# Mutating a minibinder against a bacterial N-acetyltransferase domain

The site on this bacterial N-acetyltransferase domain-containing protein poses a mixed chemical problem. It presents the edge of a β-sheet, with backbone groups available for hydrogen bonding, and a spread of aromatic and aliphatic side chains bordered by charges of both signs. A binder has to cover the nonpolar surface while accommodating the polar groups around it. All structures and binding effects described here come from computation, and none from measurement.

Target sequence: MTFWTAWDGDALLGCGALKSLGADHGEIKSMRTARAHLRKGVPQAVLTVLLNEAERRGYARINLETGSSPAFLPAHALYARNGFARCGPFGDYLPNAFSVFMSKALPVRPAW

Starting design, a 65-residue minibinder: MELRLREETVAPFPIKGRTIRVYRLSPPGSRRGRRMSKARLAQVIRMPAEASSEDLEELLRMARN

Co-folded model of the target and the binder:
């Protein structure tokens, strides 16, 4: 699992991680933004880095789990405008009322 | 017990009079990046206060020798 951190000088603003689920499948984990830095583009900056790395790894699909309560609506919107769509549970996840699962297909580079 | 991580610059993100800098974290034995200061490492360990314990355990495993 690989971690990234976002900073303004020495102030930690947020983080995110990318976990391999297999040769061509990844999971975004540990997406967090410091409360004082909400609405400052930190989640988008981290997500851009994660998606670029997933493409560099040759992943065909990337998934995530997030919360289902209204507090997570901004996260849902962020993921949706970056091409994620809702899906069923993946990997070892079980369905539950407190989780929303999302998935994005990534461009597969032609071998030719 | 010593916790150590390295950090490697990925890209700056200029946003309205500030620059957000994103770093990749690496194990202490990596040849990539630079040693993370104790002050920065302390913030990273504390940020997942409400995160999955699995994710925190993985980060700590990376930070140990």
């Amino acid at each position: 699992m690989t971690f990234w951190t976002a900073w303004d000088g020495d102030a930690l603003l947020g983080c995110g991680a990318l976990k391999s689920l297999g040769a061509d499948h990844g999971e975004i984990k540990s997406m967090r933004t410091a409360r004082a830095h909400l609405r400052k583009g930190v989640p988008q900056a981290v997500l851009t880095v994660l998606l670029n790395e997933a493409e560099r790894r040759g992943y065909a699909r990337i998934n995530l789990e997030t919360g289902s309560s209204p507090a997570f609506l901004p996260a849902h919107a962020l993921y949706a405008r970056n091409g994620f769509a809702r899906c069923g549970p993946f990997g070892d996840y079980l369905p539950n009322a407190f989780s929303v699962f999302m998935s994005k297909a990534l461009p597969v580079r032609p071998a030719w | 017990m010593e916790l150590r991580l390295r950090e490697e610059t990925v890209a700056p993100f200029p946003i309205k009079g500030r620059t957000i800098r994103v770093y990749r974290l690496s194990p202490p034995g990596s040849r990539r990046g630079r040693r993370m200061s104790k002050a920065r490492l302390a913030q990273v360990i504390r940020m997942p206060a409400e995160a999955s314990s699995e994710d925190l355990e993985e980060l700590l495993r990376m930070a140990r020798n």

The binder's second strand pairs with the target's backbone at F3, T5 and W7. Its first strand lies against the target helix bearing A45 and V49, and its two helices reach across target residues W7, L12, R32 and F3. Each step mutates the best design so far and is compared with it.

## Step 1: I15Y/Y23H

In the I15Y/Y23H variant, the binder's predicted hold on the target is essentially unchanged. In the first strand, Y15 keeps the isoleucine's contact with target G41 and also reaches K40. In the second, H23 preserves both the backbone hydrogen bond to target T5 and the packing against W7, so a smaller ring seems adequate. Neither mutation is kept.

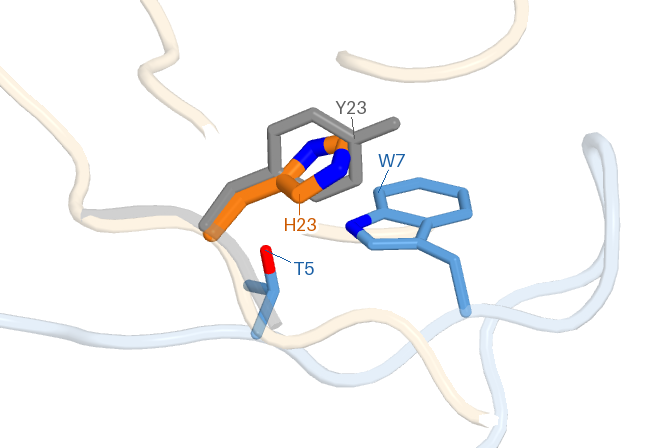
Y23H beside target T5 and W7, with the old side chain in gray, the new one in orange and target residues in blue. Each close-up shows one of several predicted models, with close polar atoms joined by dashes; the text counts only contacts that most of the models share.

## Step 2: R40L/M47Q

The predicted effect of R40L/M47Q is that binding gets much weaker. Both positions lie in the binder's first helix. R40 forms a salt bridge with target D10 and a hydrogen bond to the G9 backbone, whereas leucine only packs against W7 and L12. M47 spans target L12, G14, C15, R32 and A34, but the polar glutamine engages only R32. Either loss could matter, and the pair is discarded.

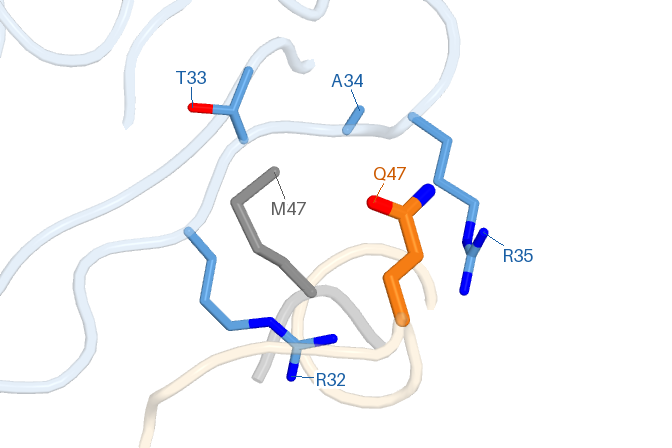
M47Q near target R32, T33 and A34, with the old binder laid onto the new pose.

## Step 3: R21K

When introduced into this binder, R21K has no appreciable effect on modelled binding. This second-strand residue hydrogen-bonds to target W7 through its backbone, which lysine does equally well while keeping the positive charge. The starting design remains the best so far.

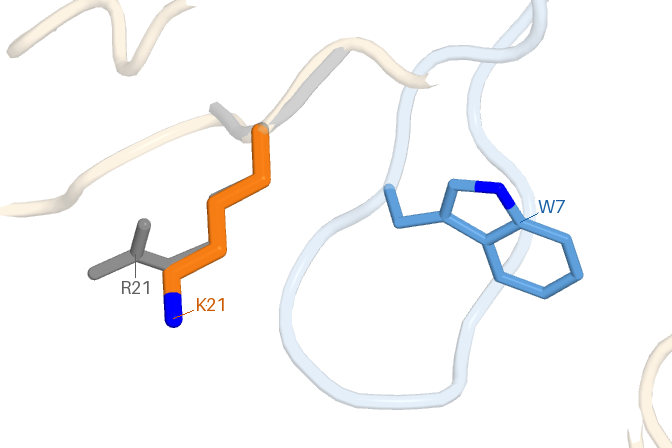
R21K beside target W7.

## Step 4: V44H

V44H gives a much worse binder in the model and is rejected. V44, in the first helix, sits against target T5 and W7. Histidine leaves T5 for D10, the pose shifts, and binder R40 loses its contacts with target W7 and G9. The larger, more polar ring probably does not fit the space that valine fills.

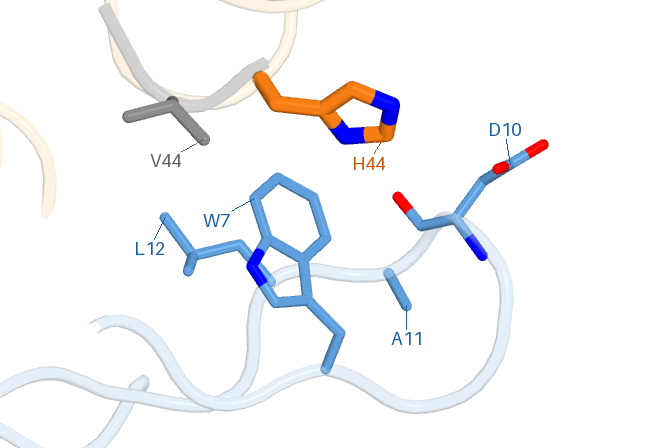
V44H among target W7, D10, A11 and L12, with the old binder laid onto the new pose.

## Step 5: R24H/E50Q

In the R24H/E50Q variant, the computed hold on the target is far weaker. Beforehand, R24 in the second strand rests on target T2 and W4, near the like charge of R56, while E50 in the first helix only grazes target R32. The variant cannot be placed reliably on the target, so its contacts offer no explanation. It is set aside.

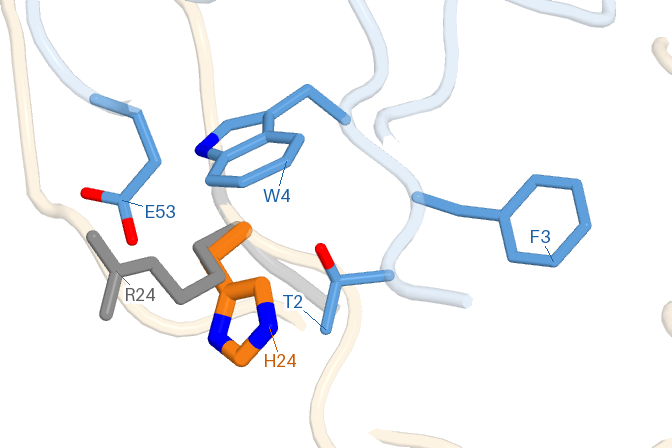
R24H with target T2, F3, W4 and E53.

## Step 6: P48V/E50Q

The predicted effect of P48V/E50Q is that binding gets stronger, and this becomes the best design so far. P48 has no consistent target contact, whereas valine packs against target F3; removing a proline may also suit the first helix. Q50 gains a hydrogen bond to target R32, although this step cannot divide the credit. The presence of E50Q here suggests that R24H was the liability in step 5.

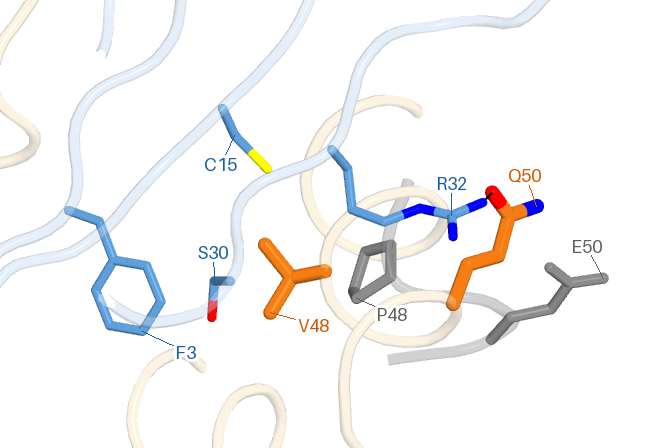
P48V and E50Q with target F3, C15, S30 and R32.

## Step 7: R40I

When introduced into this binder, R40I impairs predicted binding, and it is dropped. Isoleucine still touches target W7 but cannot replace arginine's bonds to D10 and the G9 backbone. Nearby, binder Q43 loses its hydrogen bonds to the target backbone. Together with step 2, this suggests that the acidic loop favors a long, positively charged partner over a purely nonpolar one.

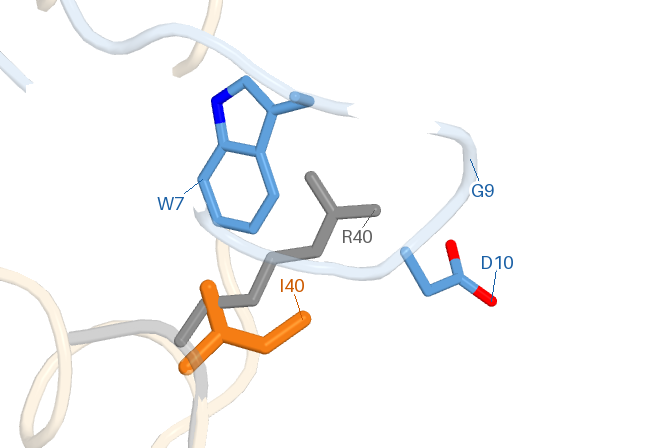
R40I beside target W7, G9 and D10.

## Step 8: L25F/D55Y

L25F/D55Y yields a far worse binder by prediction and is not retained. At the end of the paired strand, F25 keeps leucine's backbone bond and packing with target F3 but loses T5. In the second helix, D55 forms a salt bridge with target K29 and hydrogen bonds with S30; tyrosine trades these for packing against F3, A17 and S30. Losing that polar network is a plausible cause, though L25F may contribute.

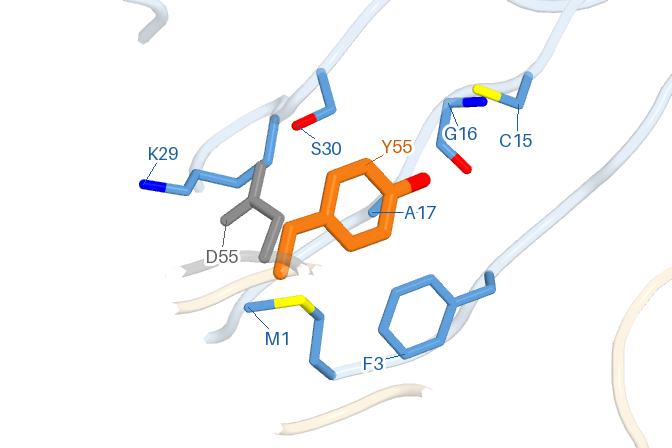
D55Y among target M1, F3, A17, K29 and S30.

## Step 9: Q50E

In the Q50E variant, the modelled hold on the target is about the same, so Q50 stays. Restoring glutamate turns the hydrogen bond with target R32 into a salt bridge, to no evident benefit. Because this reversion leaves V48 in place, it points to P48V as the source of the gain in step 6.

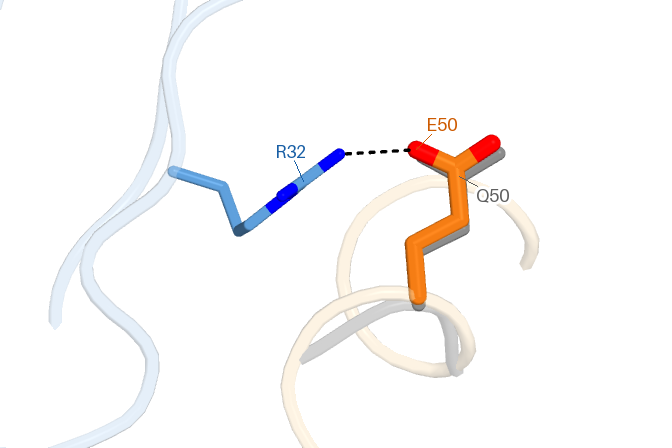
Q50E beside target R32.

## Step 10: M47L

The expected effect of M47L is that binding gets neither stronger nor weaker. Leucine covers target L12, G14, C15 and R32 as methionine does, missing only A34. This patch appears to accept another nonpolar side chain of similar size, which preserves packing that glutamine lost in step 2. M47 remains.

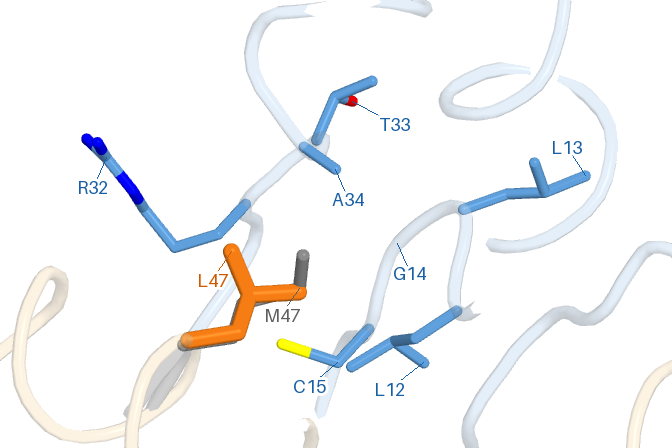
M47L against target L12, G14, C15, R32 and A34.

## Step 11: L59Y

When introduced into this binder, L59Y severely impairs computed binding and is rejected. Both side chains pack against target F3 from the second helix, though with tyrosine, binder D55 loses its hydrogen bond to the target S30 backbone. The contacts barely account for so large an effect; the hydroxyl may be poorly accommodated in this nonpolar spot.

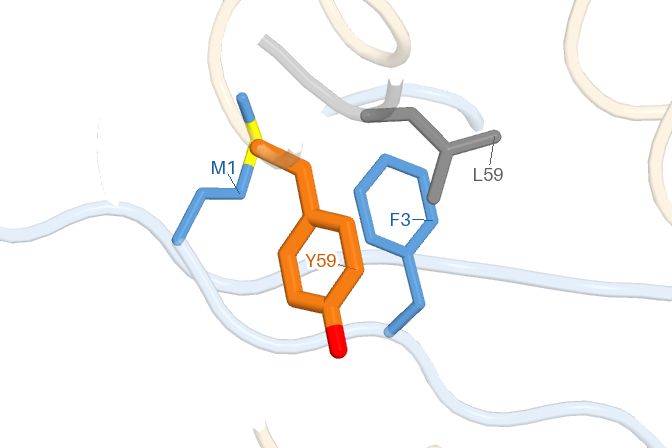
L59Y near target M1 and F3, with the old binder laid onto the new pose.

## Step 12: Q43A

Q43A brings no real change in predicted binding and is not adopted. From the first helix, Q43 hydrogen-bonds to the backbone of target D10 and L12 and packs against L12, which alanine scarcely reaches. These bonds appear dispensable, so the penalty in step 7 more likely reflects the loss of arginine's own interactions.

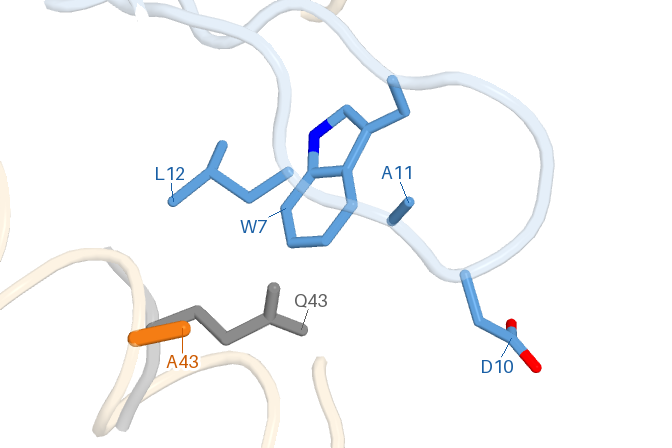
Q43A near target W7, D10, A11 and L12.

## Step 13: V22S

In the V22S variant, the binder's predicted hold on the target is little changed. V22, in the paired strand, packs against target W4 and V49, while serine only brushes T5 and A6. That nonpolar contact seems to contribute little by itself. The best design so far keeps its valine.

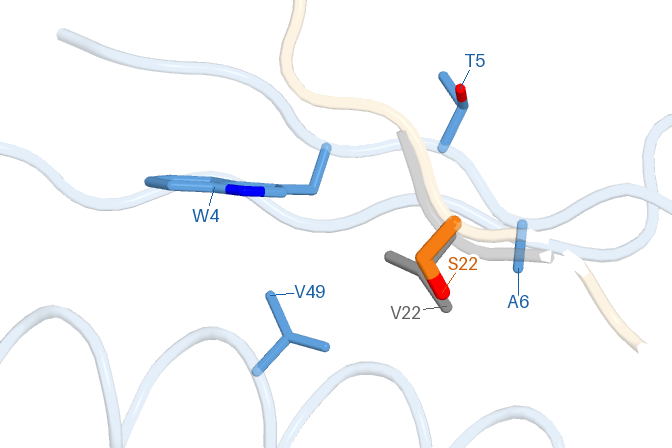
V22S among target W4, T5, A6 and V49.

## Step 14: R24D/L59M

The modelled effect of R24D/L59M is that binding stays about level, and neither mutation is carried forward. Aspartate keeps the contact with target W4 but gives up T2 and the salt bridge to E53. It also removes a positive charge near target R56 and R57, which may offset those losses. M59 packs against target F3 much as leucine does. Arginine thus appears unnecessary at position 24, leaving the result with histidine unexplained.

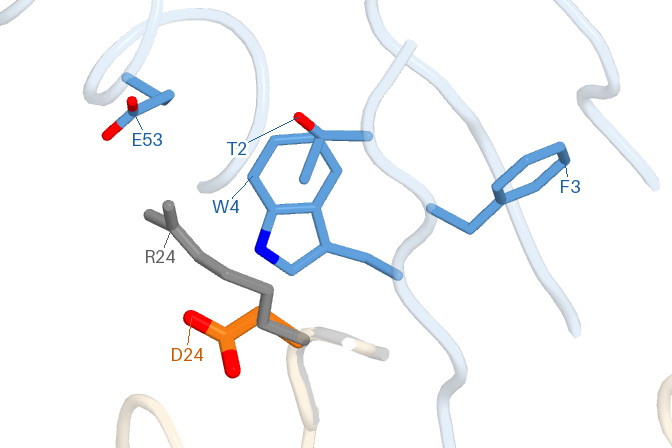
R24D with target T2, F3, W4 and E53.

## Step 15: Q50A

When introduced into this binder, Q50A has essentially no effect on predicted binding. Alanine replaces the hydrogen bond to target R32 with simple packing. Glutamine, glutamate and alanine perform alike, suggesting that a polar bond from this position adds little. Q50 is retained.

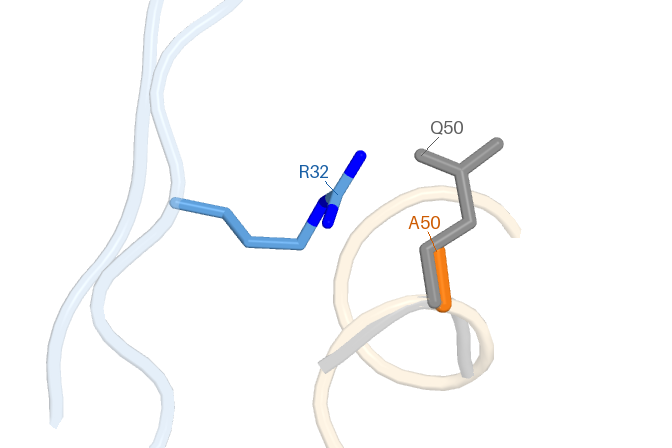
Q50A beside target R32.

## Step 16: L59K/M62F

L59K/M62F makes a much worse binder in the model and is discarded. L59 and M62 both pack against target F3. Lysine instead forms a salt bridge with target E65, phenylalanine finds no stable contact, and binder D55 loses its salt bridge to target K29. The new charge pair apparently cannot compensate for the second helix leaving F3, though the two mutations cannot be judged separately.

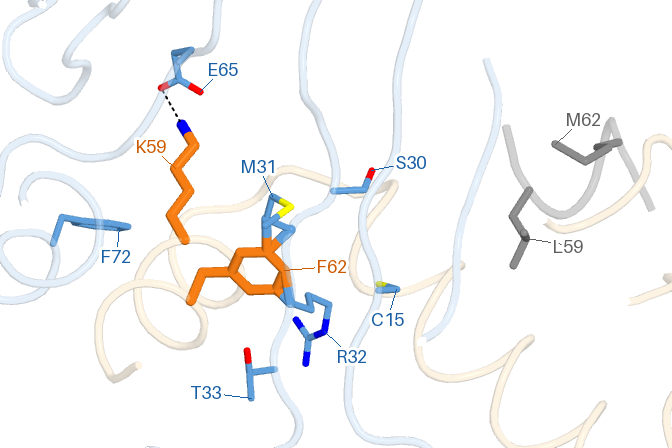
L59K and M62F with target S30, R32, E65 and F72, the old binder laid onto the new pose.

## Step 17: Q43N/L59F

In the Q43N/L59F variant, the computed hold on the target is about the same, and the pair is not kept. N43 touches target L12 without glutamine's backbone hydrogen bonds, consistent with the tolerance of alanine there. F59 maintains the packing against target F3. Since phenylalanine is accommodated, the hydroxyl is a likelier cause than the ring of tyrosine's penalty in step 11.

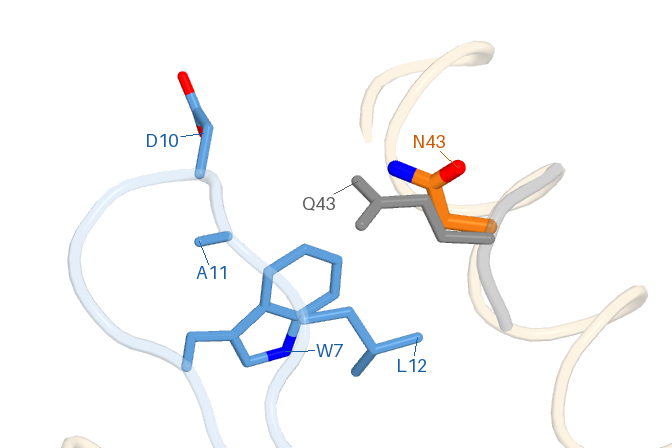
Q43N near target W7, D10, A11 and L12.

## Step 18: R35M

The predicted effect of R35M is that binding gets stronger, making this the best design so far. Position 35 lies in a binder loop, and neither side chain contacts the target consistently. Elsewhere, binder F13 and Q43 regain packing against target V49 and W7, respectively, but the same shifts occur in neutral variants. The contacts do not explain the gain, which may arise indirectly from reducing the positive charge of this arginine-rich loop.

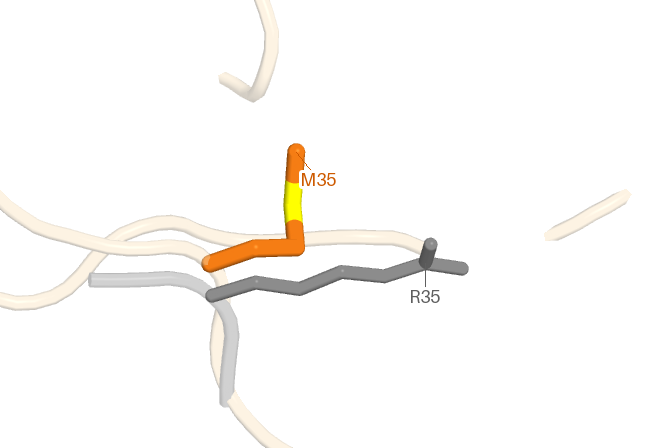
R35M, with no target residue close enough to be drawn.

## Step 19: R21K

When introduced into the binder that now carries M35, R21K impairs predicted binding and is rejected. The backbone hydrogen bond to target W7 persists, while the F13 and Q43 contacts regained in step 18 disappear. Those small shifts give no clear explanation. The same mutation was neutral in step 3, so its effect may depend on the surrounding sequence.

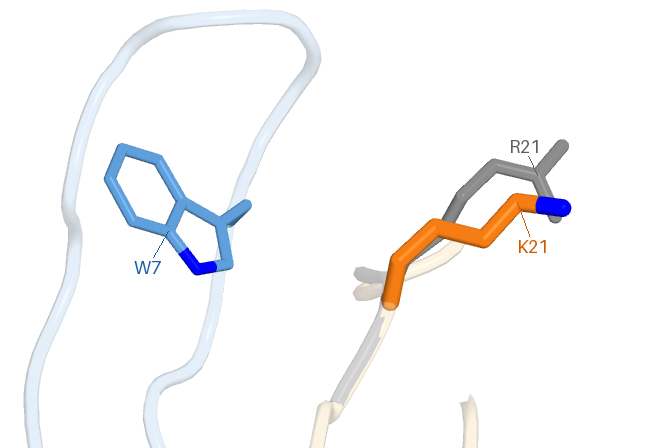
R21K beside target W7 in the M35 background.

## The final design

The best design overall is the starting sequence with R35M/P48V/E50Q. It is predicted to bind far better than the start, and its interface is modelled with confidence.

Final sequence: MELRLREETVAPFPIKGRTIRVYRLSPPGSRRGRMMSKARLAQVIRMVAQASSEDLEELLRMARN

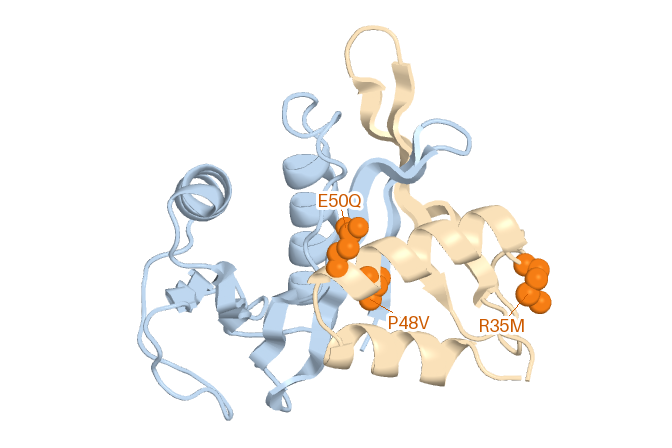
The final complex, with the target in pale blue, the binder in pale orange and the side chains that differ from the start as orange spheres.

## What this target wants from a binder

The predictions favor a strand paired with the target backbone through binder positions 21, 23 and 25, alongside helices that cover the sheet's nonpolar face. Target F3 is a focus of that packing. It is best met by valine rather than proline at binder position 48 and by leucine, methionine or phenylalanine at 59, with L25 and M62 completing the cluster. Position 44 suits a small nonpolar side chain against target T5 and W7, and position 47 accepts methionine or leucine over target L12, G14 and C15.

Among polar contacts, the predictions favor arginine at binder position 40, facing target G9 and D10, and probably aspartate at 55, facing target K29 and S30. Side-chain hydrogen bonds from positions 43 and 50 appear optional, as does the packing of V22. Methionine at 35 and, in that background, arginine at 21 are preferred for reasons the contacts do not reveal.

The changes to avoid, according to the models, are histidine at 44, tyrosine at 59 and an aliphatic replacement for R40. Histidine at 24, glutamine at 47, and the L25F/D55Y and L59K/M62F pairs are also suspect, although none of these mutations is tested alone.